Biochemist: The target is bacterial ribosome hibernation promoting factor, which helps keep idle ribosomes dormant.

Target sequence: MHSPVMKLILSTHNVTLTKAIEDHIISRINKADHLDRFAIDALVTLEHDHRKAPEKQFCCSMRLAMPGPDLFAEDFERDLYAAIDLVTKKIEQQIRKRHSKYKARKHTEAARTKRRRQESGI

Starting minibinder: QEIKVYSPGPNPDPGNPGISYNEEEFRRARDPEEFAARVLRALEDSPRLQRLFLEHFRRMLRRRRREQ

Predicted complex (target, then binder):
């Protein structure tokens, strides 16, 4: 838990949202939030797609809005909790990588920001 | 199911239980834009999350069109 209030949106498709699933997601997001000093907001999507192979029927995607570009990960597993856990690991890895780039950026990235405003797609 | 807006903090007051969102509720909505407006109102304090929701909402609309 950090000082700023984090907001989380949880969207489901063919998944019955139980208290256990809800608690698991909140726990994983809180862990990721502790890795980052800035407030983050998250959109988590849980899906069950019976058309996929049994090992890949459950999808979790997680998109974090934080200062700078969004982070995104998704994973497909036979178990919804496994998908959540693996996506969380991918997100945590990206957070750590971004912190490393932030430190390096102080020395190398001063001039590039001027042109990006026109290159945003939307 | 629902879209729930969680504000994890030291004061977990149950006065505002949030809005949960799922495909069934979206499909039953007579006007998808009215449903999205409800969610955006719940996210008024988080422009970043509003943006994420709108991107997600566009994907949901495409899915709805394809399933018709």
């Amino acid at each position: 838990m950090h000082s700023p209030v984090m907001k989380l949106i949880l969207s489901t498709h063919n998944v019955t949202l139980t208290k256990a699933i809800e608690d698991h997601i909140i726990s994983r997001i809180n862990k990721a939030d502790h890795l980052d000093r800035f407030a983050i907001d998250a959109l988590v999507t849980l899906e069950h797609d019976h058309r996929k192979a049994p090992e890949k029927q459950f999808c979790c995607s997680m998109r974090l809005a934080m200062p700078g570009p969004d982070l995104f990960a998704e994973d497909f597993e036979r178990d919804l909790y496994a998908a959540i856990d693996l996506v969380t690991k991918k997100i945590e890895q990206q957070i750590r990588k971004r912190h490393s780039k932030y430190k390096a950026r102080k020395h190398t990235e001063a001039a590039r920001t001027k042109r990006r405003r026109q290159e945003s797609g939307i | 199911q629902e879209i729930k807006v969680y504000s994890p903090g030291p004061n977990p007051d149950p006065g505002n239980p949030g809005i949960s969102y799922n495909e069934e509720e979206f499909r039953r909505a007579r006007d998808p834009e009215e449903f999205a407006a409800r969610v955006l109102r719940a996210l008024e304090d988080s422009p970043r999350l509003q943006r994420l929701f709108l991107e997600h909402f566009r994907r949901m609309l495409r899915r709805r069109r394809r399933e018709q």

Where is the site?

Structural biologist: Mainly on the target's strands, around K7 to H13, D41 to E47 and R63 to A65, plus helix residues E22 and I26. All structures and outcomes here are computed predictions, not laboratory measurements.

Biochemist: Each trial changes the incumbent, the best binder so far. Imagine P8→I + H56→Y + R63→E. How would affinity compare?

Structural biologist: Predicted affinity is lower. Originally, loop residue P8 touches target M6, while in helix 3, H56 hydrogen-bonds to target S11 and binder R63 pairs with target E47. Charge reversal could repel that glutamate, but the variant cannot be placed reliably.

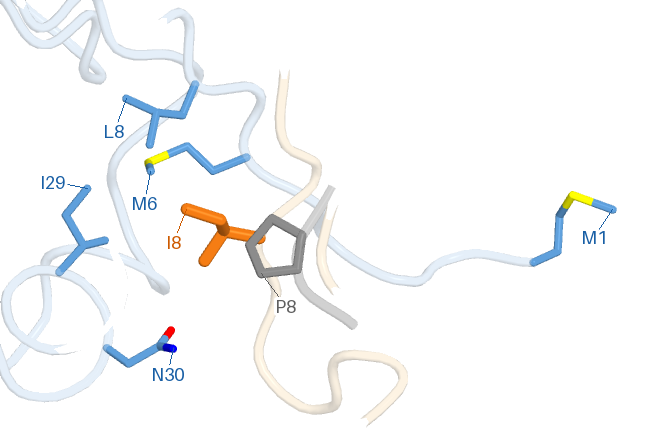
P8→I near target M6 and L8, with the old side chain gray, the new orange and target residues blue. Throughout, dashed lines are the polar contacts of just the one model drawn; only those that persist from model to model count as bonds in the text.

Biochemist: Does I3→K + Y21→R strengthen or weaken the complex?

Structural biologist: It weakens it greatly in the prediction, leaving the pose uncertain. Loop residue I3 only grazes target L10, but Y21 in strand 2 rests against target S11 and pairs backbones with T12. Added positive charges may disturb this arrangement.

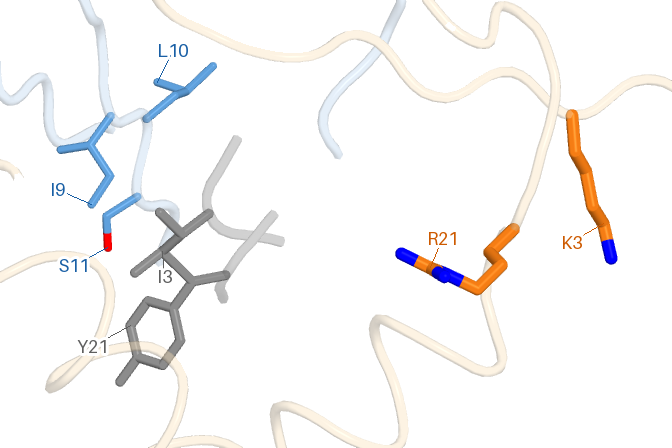
Y21→R + I3→K, overlaid on the earlier pose, near target I9, L10 and S11.

Biochemist: Is binding preserved, improved or reduced following Y6→F + N22→D?

Structural biologist: Predicted binding is preserved, so the incumbent stays. In strand 1, F6 loses tyrosine's hydrogen bond to target E22 but adds a backbone bond to L8 and packing against L10, perhaps compensating. Binder position 22 loses only a marginal contact.

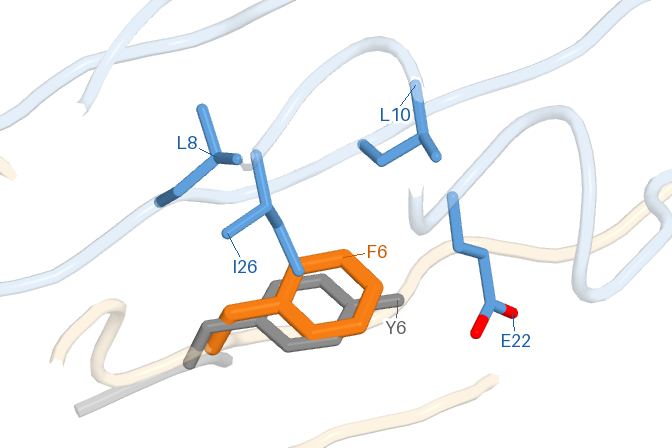
Y6→F among target L8, L10, E22 and I26.

Biochemist: Quick check on I3→V + L52→R: gain, loss or wash?

Structural biologist: A large predicted loss, with no dependable pose. L52 in helix 3 nestles against target L43, R63 and A65. Arginine would bring charge to a partly greasy patch beside another arginine, a plausible cause.

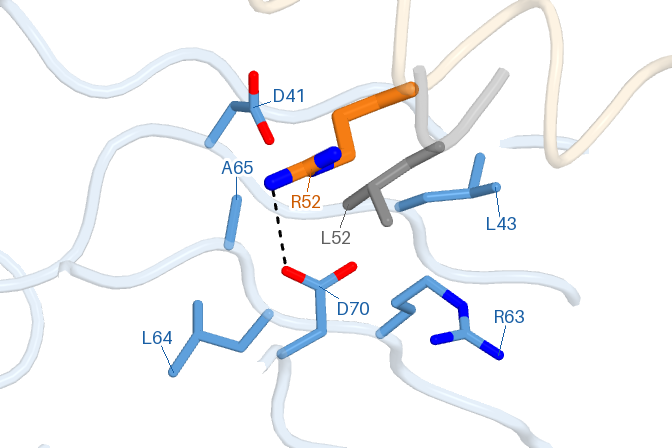
L52→R near target L43, R63 and A65.

Biochemist: Suppose P17→A + G18→V + I19→V were introduced. What would happen to binding?

Structural biologist: It is predicted to improve greatly, making this the incumbent. These strand 2 positions previously lacked steady contacts. Now the pose shifts: A17 pairs backbones with target M6 and L8, V19 does so with target L8 and L10, and V18 leans on target L8. Proline lacks an amide hydrogen and glycine is flexible, so replacing them probably favors strand pairing, though no change is isolated.

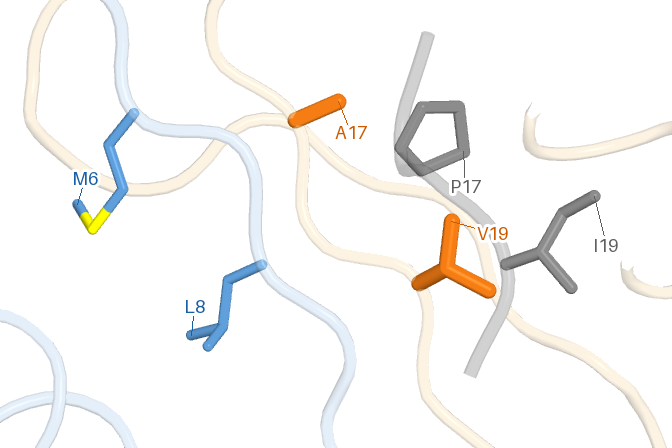
I19→V + P17→A beside target M6 and L8.

Biochemist: Imagine that incumbent with V19→P + L52→M. How would affinity compare?

Structural biologist: Computed affinity is far lower. P19 loses the backbone bonds to target L8 and L10, consistent with proline interrupting the pairing, and the pose shifts. M52 keeps target L43 and R63 but loses A42 and A65.

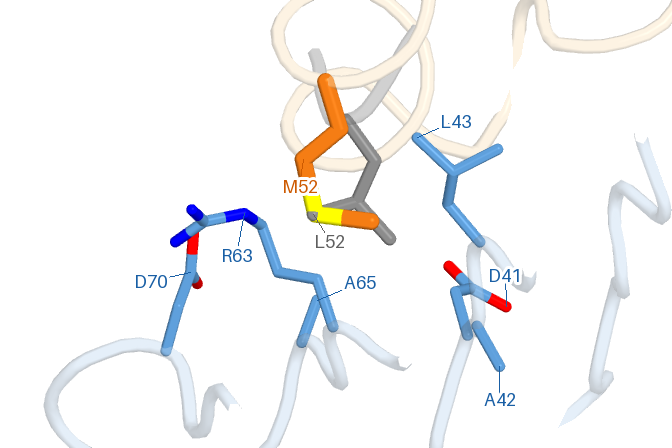
L52→M near target A42, L43, R63 and A65.

Biochemist: Does Y6→L + V18→Y strengthen or weaken the complex?

Structural biologist: It sharply weakens the modelled complex. L6 touches target E22 without tyrosine's hydrogen bond, and Y18 loses valine's contact with target L8. The ring may be too bulky there.

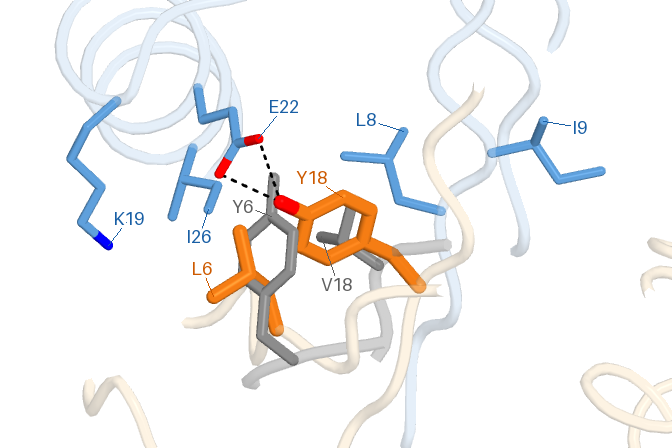
Y6→L + V18→Y near target L8, E22 and I26, with the old binder overlaid on the new pose.

Biochemist: Is binding preserved, improved or reduced following G15→N + L49→A?

Structural biologist: Improved, by prediction, and both changes carry forward. Loop position 15 still only brushes the target. In helix 3, A49 keeps target K7 and D41 but releases I9 and A42. Binder L43 and S46 now touch target K7, and binder D45 forms a salt bridge with it. Perhaps the smaller side chain lets them settle around that lysine.

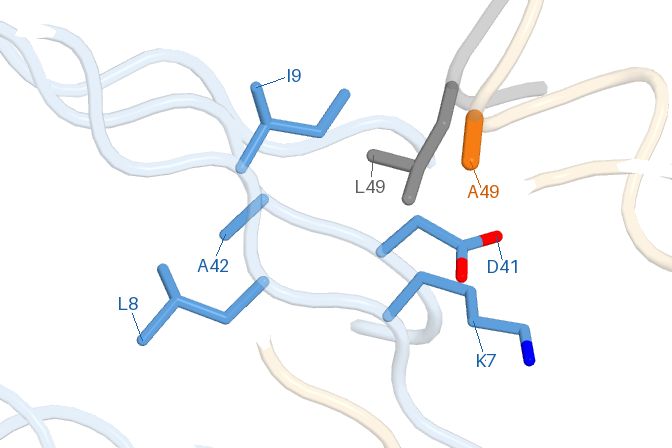
L49→A near target K7, I9 and D41.

Biochemist: A17→V + A42→D + L43→F: gain, loss or wash?

Structural biologist: A large computed loss, which the contacts don't explain. V17 keeps its backbone bonds and adds target K7. In helix 2, position 42 still skims target K7, and F43 retains target K7 and I9.

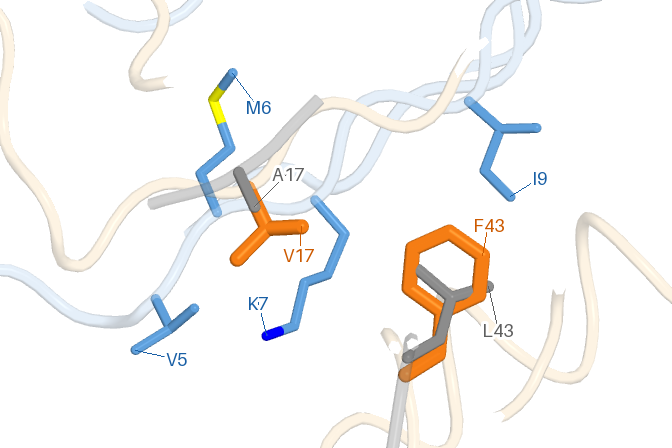
A17→V + L43→F near target M6, K7 and I9.

Biochemist: Suppose N16→Q + D45→E + R48→M were introduced. What happens?

Structural biologist: Little change in predicted binding, so the incumbent stays. Loop residue Q16 gains packing against target S3 and M6, E45 loses the salt bridge to target K7, and M48 in helix 3 keeps target A65 but loses I40. These may cancel out.

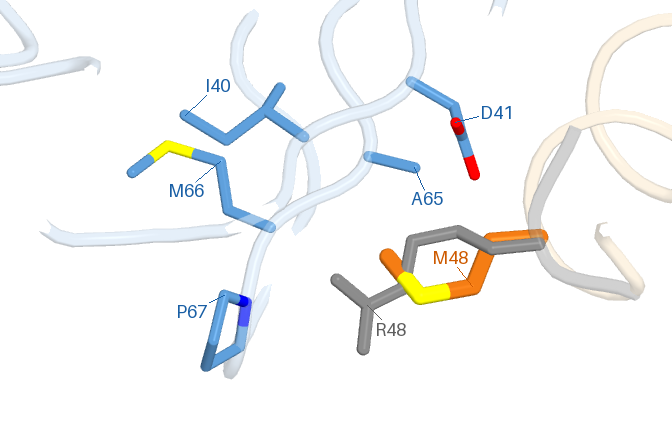
R48→M near target I40 and A65.

Biochemist: Imagine N16→I + E23→P instead. How would affinity compare?

Structural biologist: Expected affinity is lower. I16 gains packing against target M6 and L8. However, E23 in helix 1 hydrogen-bonds to target S11 and the T12 backbone and touches H13, whereas proline merely grazes T12. That end of the pairing probably loosens.

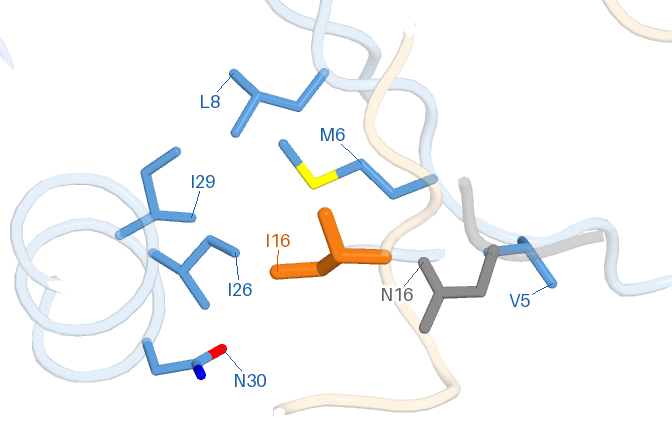
N16→I near target V5, M6 and L8.

Biochemist: Does E23→P + E24→D strengthen or weaken the complex?

Structural biologist: It weakens it severely, as modelled. Both positions lose steady contact, including E24's hold on target H13 and N14. The pose shifts, and binder V18 and V19 lose their packing and pairing. Proline is again a suspect.

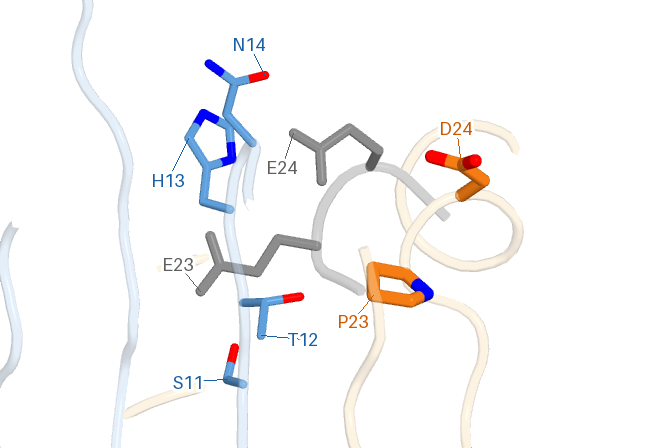
E23→P + E24→D beside target S11, T12, H13 and N14.

Biochemist: Is binding preserved, improved or reduced following Y6→L + D13→N?

Structural biologist: Predicted binding is reduced. L6 loses the hydrogen bond to target E22 and scarcely reaches it, while loop position 13 has no steady contact either way. Phenylalanine was tolerated in the starting design, so the ring may matter more than the hydroxyl.

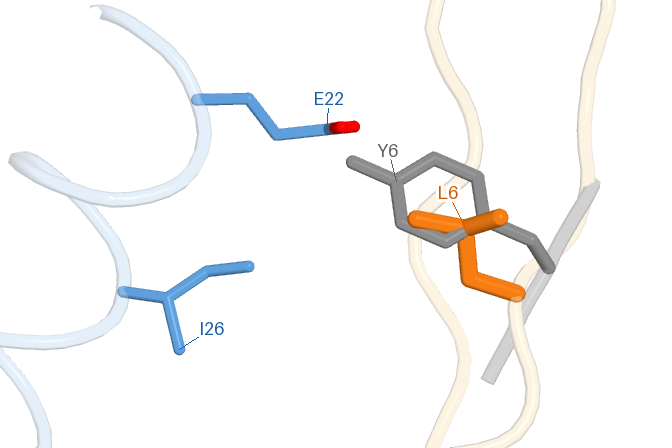
Y6→L near target E22 and I26.

Biochemist: Quick check on N22→H + L43→F + D45→M: gain, loss or wash?

Structural biologist: A heavy predicted loss. H22 loses a faint contact with target T12. F43 exchanges packing against target K7 and I9 for a backbone hydrogen bond to K7, and M45 trades its salt bridge for contact with target I9. Both trials containing F43 fare badly, suggesting excess bulk without proving it.

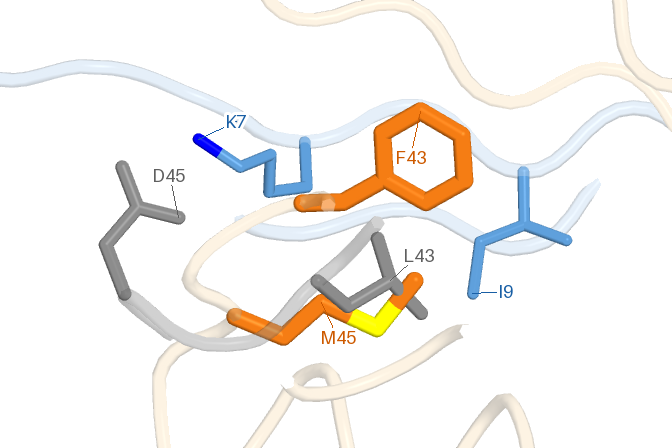
L43→F + D45→M beside target K7 and I9.

Biochemist: Suppose N16→I + E24→D were introduced. What happens to binding?

Structural biologist: Little change is predicted, and the incumbent stays. I16 reaches target L8, while D24 keeps target H13 and N14, adding a hydrogen bond to the histidine. Their tolerance together points to E23→P as the likely problem in the earlier pairs.

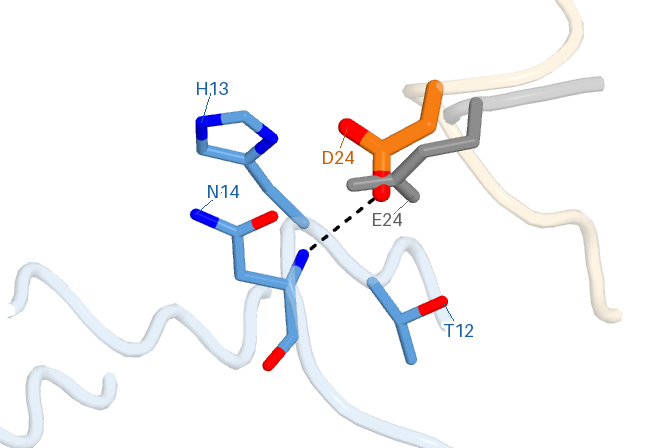
E24→D beside target T12, H13 and N14.

Biochemist: Imagine N15→G + N16→A + S20→A. How would affinity compare?

Structural biologist: Computed affinity is comparable, so none is kept. Previously marginal, position 15 now bonds through its backbone to target K7, and position 16 rests on target M6. A20 touches target L10 as serine did, suggesting the hydroxyl is dispensable.

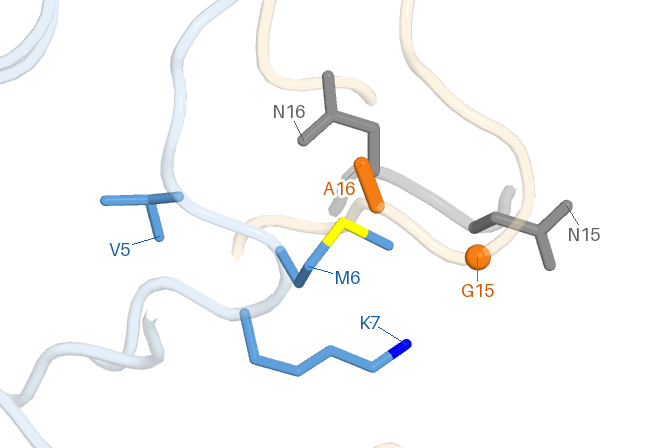
N16→A + N15→G near target V5, M6 and K7.

Biochemist: Which design is best overall?

Structural biologist: The one carrying G15→N + P17→A + G18→V + I19→V + L49→A. It is predicted to bind far better than the start, with a confidently modelled interface.

Final sequence: QEIKVYSPGPNPDPNNAVVSYNEEEFRRARDPEEFAARVLRALEDSPRAQRLFLEHFRRMLRRRRREQ

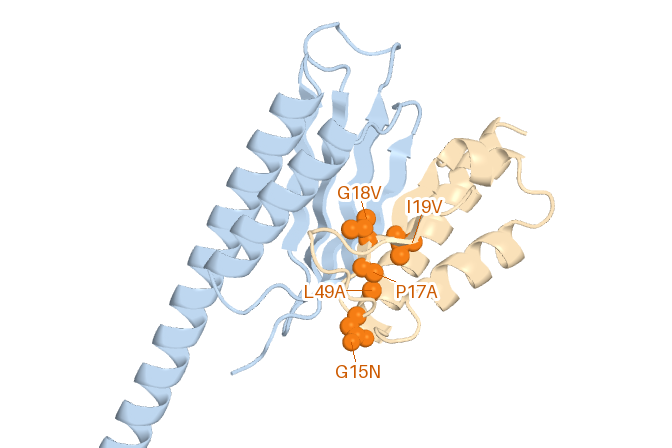
The final complex, with the target pale blue, the binder pale orange and side chains that differ from the start as orange spheres.

Biochemist: What does this target want from a binder?

Structural biologist: The predictions chiefly favor backbone pairing along target M6 to T12, through binder positions 17, 19, 21 and 23. Alanine at 17, valines at 18 and 19, and tyrosine at 21 suit that strand. They also favor an aromatic at binder position 6 near target E22, and leucine at 52 against target L43, R63 and A65. Around target K7, binder L43, D45 and a small A49 work together, although the salt bridge seems negotiable. Binder positions 16, 20 and 24 tolerate some variation.

The predictions argue against proline at binder positions 17, 19 or 23. Less certainly, because changes came in groups, they disfavor bulky rings at 18 and 43, leucine at 6, arginine at 21 or 52, and an acid at 63.